# Mutating a nanobody against a bacterial heme-binding protein

The target was a heme-binding protein from an Erysipelotrichaceae bacterium, or possibly one domain of it.

Target sequence: MMNFNEFLHVQALEMGLEAVRLVKERQWRRIGVRIILHDVLVFQYLMDGKNEDNYLQGKINVVKTTGLSSDEVYNRRAEFEHLLDKAEYCVSGGAVPIIVKGEVYGVIAISGMTQEKDHELAMEVLKNAYERVSA

Starting nanobody (VHH): QVQLQESGGGLVQPGGSLRLSCTASESLSSFYDMGWYRQISGKERELVARIETGSGTTDYSDSVKGRFTITRDNTKNTVYLQMNSLKRGDTAVYYCNAFRYFRGGDSDIWGQGTQVTVSS

Backbone model:
Amino acid sequence: MMNFNEFLHVQALEMGLEAVRLVKERQWRRIGVRIILHDVLVFQYLMDGKNEDNYLQGKINVVKTTGLSSDEVYNRRAEFEHLLDKAEYCVSGGAVPIIVKGEVYGVIAISGMTQEKDHELAMEVLKNAYERVSA
Amino acid sequence: QVQLQESGGGLVQPGGSLRLSCTASESLSSFYDMGWYRQISGKERELVARIETGSGTTDYSDSVKGRFTITRDNTKNTVYLQMNSLKRGDTAVYYCNAFRYFRGGDSDIWGQGTQVTVSS
């Protein structure tokens, strides 16, 4: 489990820009990225062709309510039926908690690809951010 | 259930041309994007060309830029891939794809695939 000692706004910027760069390099589908720290929006970018993407906030809401990635909640959705038909939640992979000192401190959310790739990319950029500070 | 029907594959000599067609069982506007992927024997399926149904924005893999063109006809629910200046390396099964997302899951919809063989 990636457990940060601290997480700064510049790290959120770095992760968001990396997600967009990787999507372009790999010629993956265009995405939106949203990063929230302490309930404050500190990064958002919607690639060309992405207008509104209510799935970003819906995925974030899953993480904030459960403390789990939206991918894990999707995989365990029988345990989370109370979220499945509420409009404010999007139970679909792509949002991952940012853990600082053992607590959910923030959330990175990605949307625009399959839920598996949204989750994979969110995990990848978070892992890279973690490796940069734990090295 | 959405179905994608592909046509237009076949055998062609290097330097030749083919046009692939993919007709969807519903309006193209119901998808976020549509496109073509290919699987070269022994390799993973890769993007060839994609068109976003709202904006008309296109993406091409580097290996086909300038040679292939994706277009659409909304009145026929059909996307086309015009493949020019074909090379032996373009030999693959070509799959039509449509992408629609919804709450609780995303959906890639795939055609059955059509073989394109470039050989002299």

The site spanned target loops bearing R29, R30, K50, Y89–S92 and G112–T114, along with helical residues such as Y55, L84 and Q115. Numbering is sequential along each chain, with no antibody scheme, and every mutation was in the binder. All structures and binding outcomes here were computed, and no experiment supports them.

## F99W/R103D

In CDR3, F99 lay against target R29, M113 and T114, while R103 hydrogen-bonded to the target backbone at K86 and Y89. Predicted affinity decreased sharply from that of the starting design. The mutant could not be placed reliably, leaving the effects of added bulk and reversed charge unresolved.

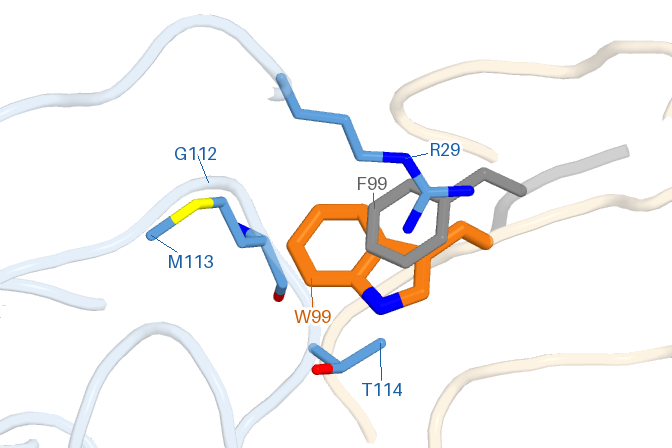
F99W beside target R29, M113 and T114, with the old side chain gray, the new one orange and target residues blue. In every panel, a dashed line is a polar contact in that particular model; the discussion ignores those that don't recur across predictions.

## N97K/F99H

Both original residues met target R29, N97 through a hydrogen bond and F99 through packing. The mutant was a far poorer predicted binder, with no dependable pose. A lysine close to that arginine may have been repelled.

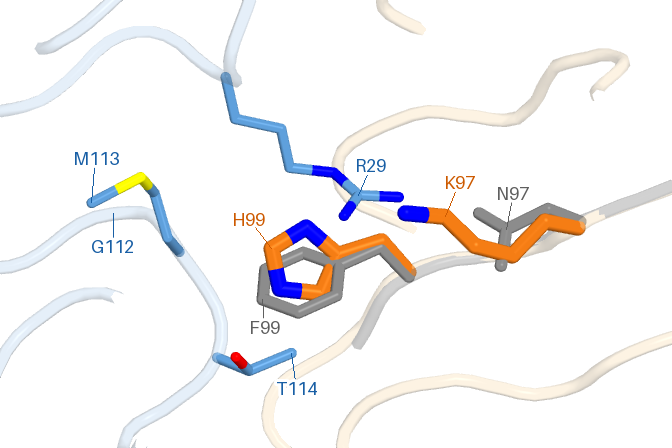
N97K/F99H laid onto the earlier design's pose, near target R29, M113 and T114.

## N97K/Y101K

Lysines replaced N97, a partner of target R29, and Y101, which rested on target Y55. This was computed to be highly unfavorable, and the binding geometry became uncertain. Charge repulsion and lost aromatic packing were both plausible causes.

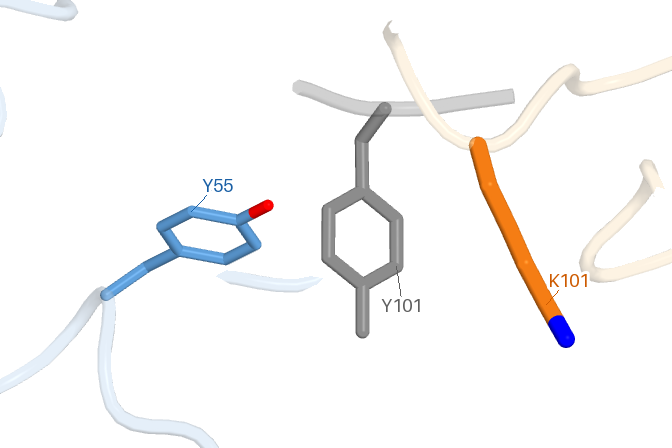
Y101K superimposed on the earlier design's pose, beside target Y55.

## Y32I/D106V

Y32 in CDR1 hydrogen-bonded to target K50. D106 in CDR3 bonded to the backbone of target Q115, near the like charge of target D118. The mutant was expected to be a weaker binder and had no trustworthy placement. Neither new side chain can form hydrogen bonds, which may have outweighed any relief from repulsion.

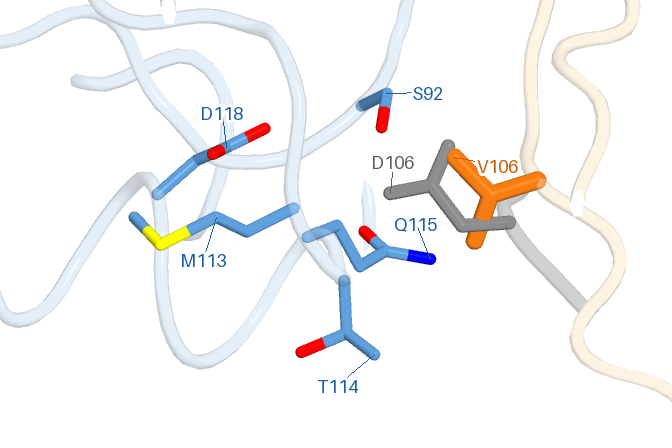
D106V with target T114, Q115 and D118.

## D33E/D108Y

D33 and D108 each formed a salt bridge with target R29. The modelled interface deteriorated severely, and no clear pose emerged. Lengthening one acid and removing the other probably disturbed the charge pairing around that arginine.

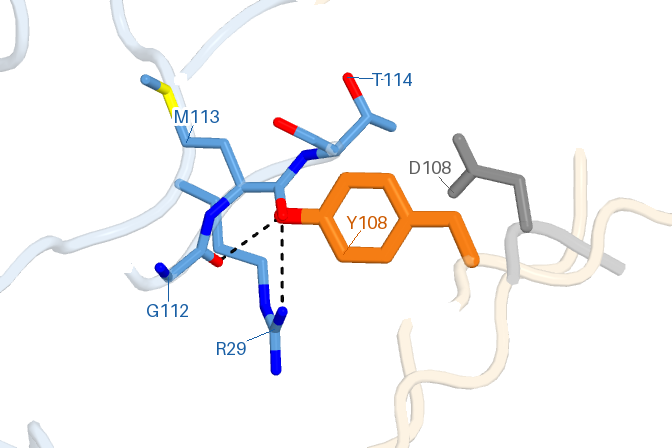
D108Y near target R29, M113 and T114.

## R103N

R103 touched target A87 and bonded to the backbone of target K86 and Y89. With asparagine there, predicted affinity increased, and this mutant replaced the start as the best design so far.

N103 hydrogen-bonded to the target backbone at L83, L84, K86, Y89 and V91 and nestled against target L84 and C90. A short amide both donates and accepts hydrogen bonds, which likely suited this stretch of backbone. Elsewhere, binder S55 reached target G49 and binder Y101 reached target M113, while binder E52 lost its salt bridge to target R30.

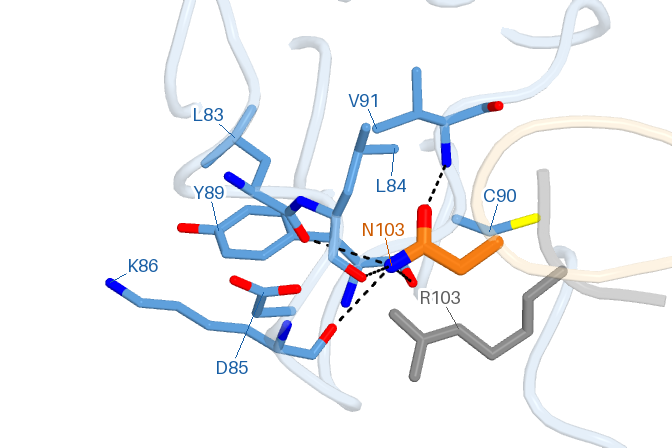
R103N among target L83, L84, K86, Y89, C90 and V91.

## F99W

With N103 in place, only F99 was changed, at its contact with target R29, M113 and T114. The result was a much poorer predicted binder, whose position on the target was unresolved. The larger indole ring probably did not fit the space occupied by phenylalanine.

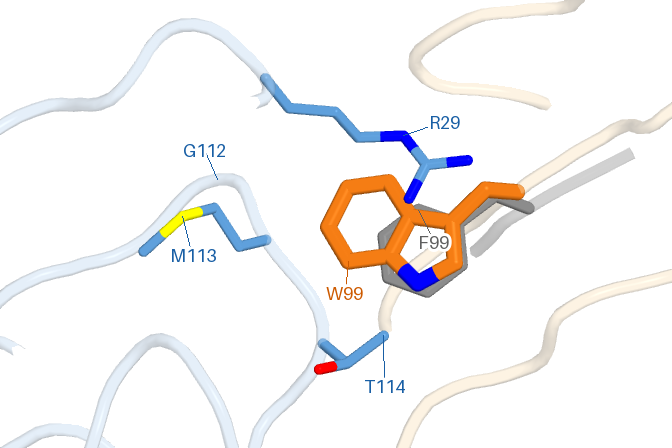
F99W with target R29, G112, M113 and T114.

## D59Y/D106L

D59 in CDR2 paired with target R30, and D106 bonded to the backbone of target Q115. Replacing both was computed to be strongly unfavorable. No reliable complex was available to explain this, although losing those polar contacts was a reasonable suspect.

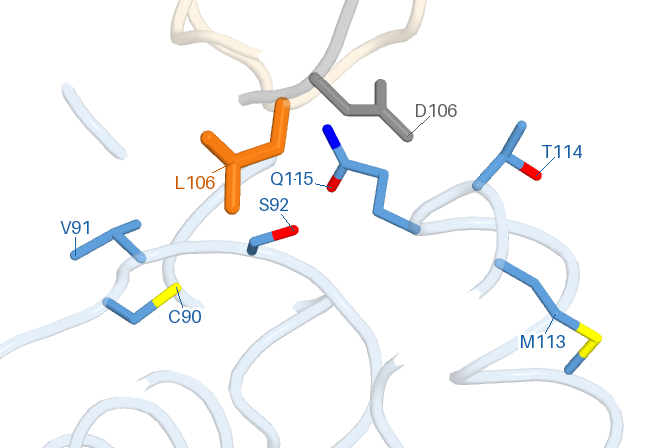
D106L near target S92, T114 and Q115.

## D33N/G104Q

D33 formed a salt bridge with target R29, while G104 bonded backbone to backbone with target V91. Predicted affinity was essentially unchanged, and neither mutation was kept. N33 still hydrogen-bonded to target R29, and Q104 traded the backbone bond for packing against target Y74, L84 and V91. Gains and losses, including several elsewhere, may have cancelled.

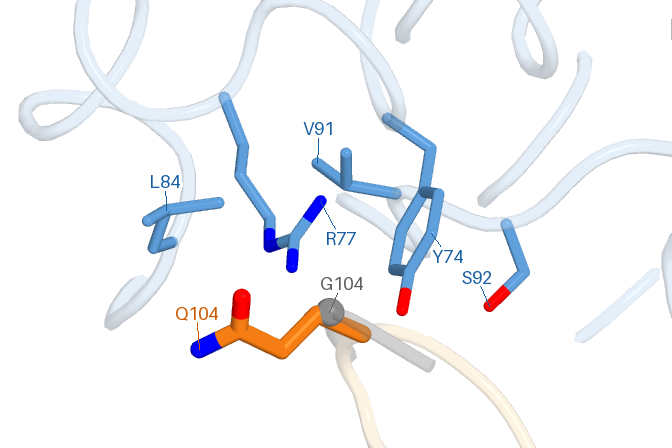
G104Q beside target Y74, L84 and V91.

## E52N/Y101H

E52 now paired with target K50. Y101 contacted target Y55, K59 and M113 and hydrogen-bonded to target D118. The modelled interface improved, and both mutations joined R103N in the best design so far.

N52 bonded to the backbone of target G49, against which binder T57 also settled. H101 kept the contacts with target Y55 and a bond to the target M113 backbone, but lost target K59 and D118. The benefit may have come from a better CDR2 fit, though neither mutation was tested alone.

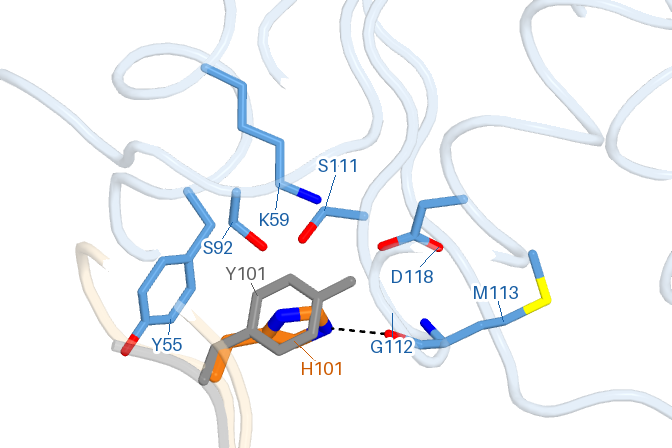
Y101H with target Y55, K59, M113 and D118.

## T57S/H101Y

T57 leaned on target G49, and H101 engaged target Y55 and M113. Predicted affinity decreased. S57 only grazed the target, whereas the restored Y101 regained its bond to target D118. Losing threonine's methyl group may have cost packing, or tyrosine may have suited this position less well despite its extra bonding.

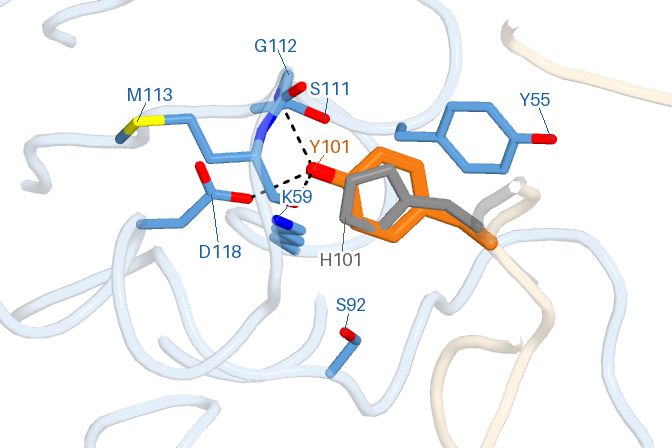
H101Y among target Y55, G112, M113 and D118.

## T57D/N103L

T57 contacted target G49, while N103 held its network of bonds to the target backbone. This pair was computed to be unfavorable. D57 gained a salt bridge to target R30, but L103 retained only packing against target C90, and binder G104 lost its bond to target V91. Leucine's lack of an amide was the likeliest explanation.

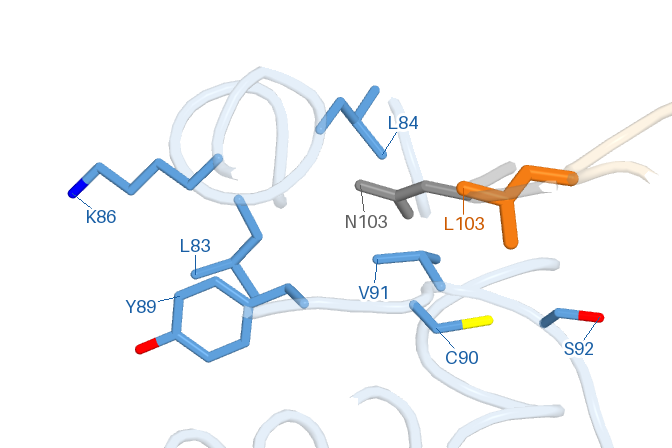
N103L beside target L84, Y89, C90 and V91.

## F99S

Serine replaced the ring that sat against target R29, M113 and T114. The mutant was expected to be a far weaker binder and could not be docked with confidence. Together with F99W, this suggested a need for a nonpolar side chain of closely matched size.

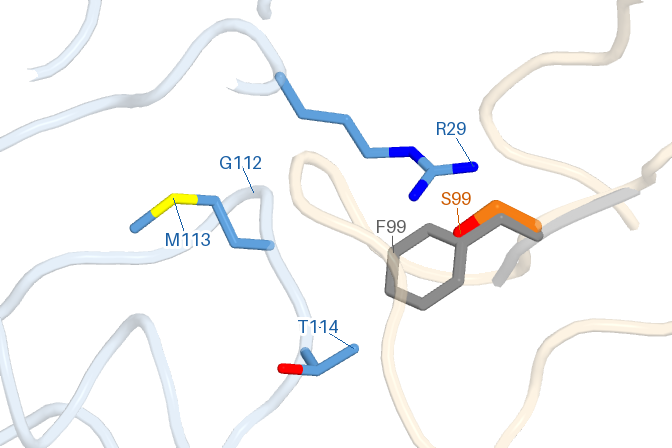
F99S overlaid on the earlier design's pose, with target R29, M113 and T114.

## Y32E/H101I

Y32 lay against target K50 and bonded to the backbone of target R30. H101 touched target Y55 and bonded to the backbone of target M113. The mutant was a better predicted binder and became the best design so far.

E32 formed a salt bridge with target K50. I101 kept its backbone bond to target Y55 and fitted against target Y55 and G112, giving up the bond to target M113. Charge pairing, nonpolar packing or both could have supplied the gain.

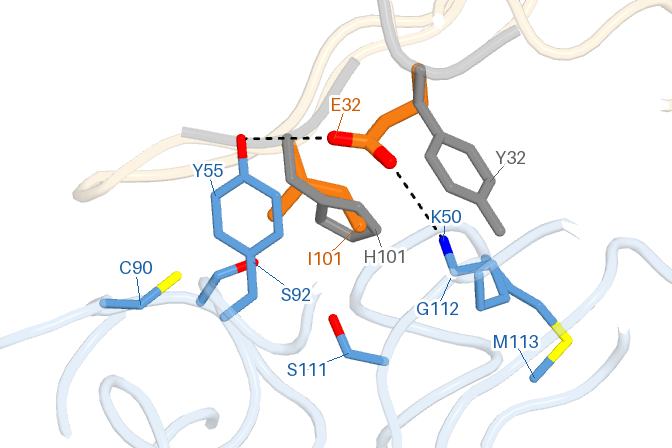
Y32E/H101I with target K50, Y55 and G112.

## D59W/D106S

D59 paired with target R30, and D106 contacted target T114 and Q115. The modelled interface deteriorated greatly. W59 hardly reached target R30, while S106 kept the bond to the target Q115 backbone but lost its packing. Binder D33 and T57 also lost packing against target R29 and R30, respectively, suggesting a wider loosening.

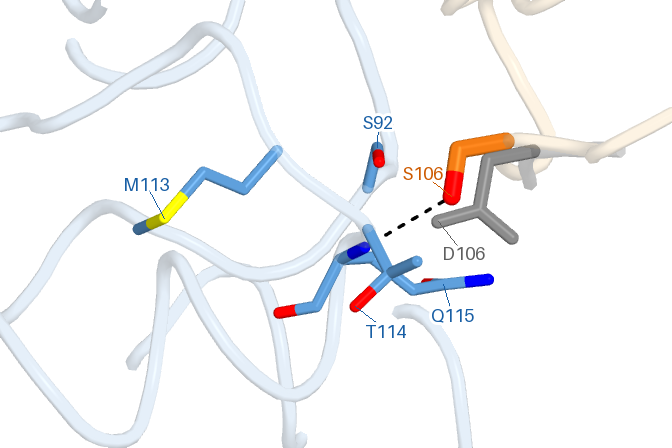
D106S near target M113, T114 and Q115.

## N52H/F99N

N52 bonded to the backbone of target G49, and F99 spanned target R29, M113 and T114. A decrease in predicted affinity followed. H52 rested against target R30 instead, and N99 reached only target R29. Reduced packing at 99 fitted the earlier pattern, but the lost bond at 52 may also have mattered.

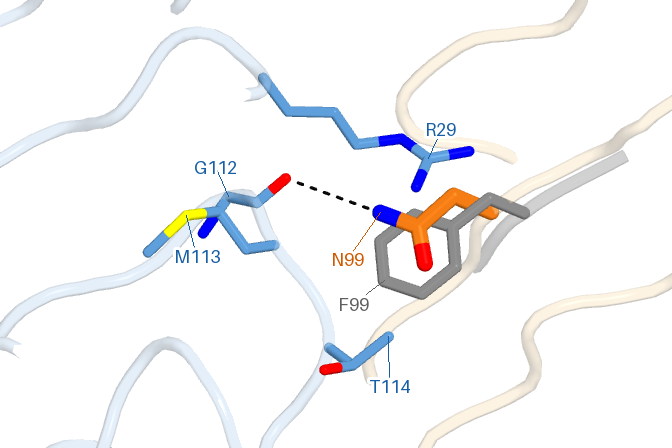
F99N beside target R29, M113 and T114.

## The final design: Y32E/E52N/Y101I/R103N

The best design overall was a far better predicted binder than the start, with a confidently modelled interface.

Final sequence: QVQLQESGGGLVQPGGSLRLSCTASESLSSFEDMGWYRQISGKERELVARINTGSGTTDYSDSVKGRFTITRDNTKNTVYLQMNSLKRGDTAVYYCNAFRIFNGGDSDIWGQGTQVTVSS

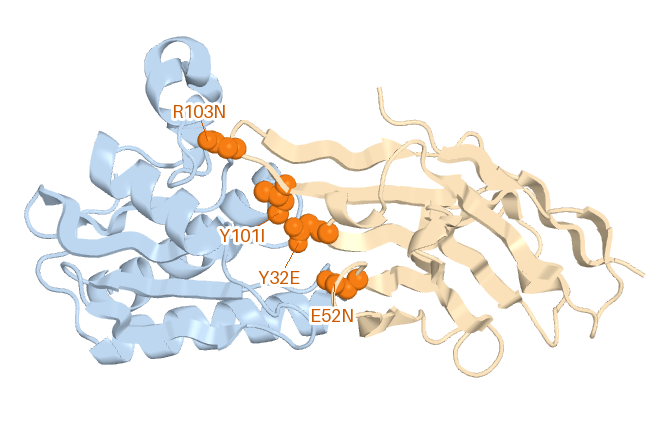
The final complex, with the target pale blue, the binder pale orange and side chains that differ from the start as orange spheres.

## What this target wants from a binder

The predictions favored phenylalanine at binder position 99, against target R29, M113 and T114, and asparagine at 103, bonding to the target backbone between L83 and V91. Single mutations supported both choices. Paired mutations gave less direct support for glutamate at 32 facing target K50, asparagine at 52 and threonine at 57 beside target G49, and isoleucine at 101 against target Y55.

The favored design also kept binder D33, N97 and D108 around target R29, binder D59 on target R30, and binder D106 at target Q115. Asparagine at 33 was tolerated alongside G104Q.

The predictions disfavored larger or more polar replacements at 99. In paired mutants, they also disfavored lysine at 97, leucine at 103 and removal of the aspartates at 59, 106 or 108.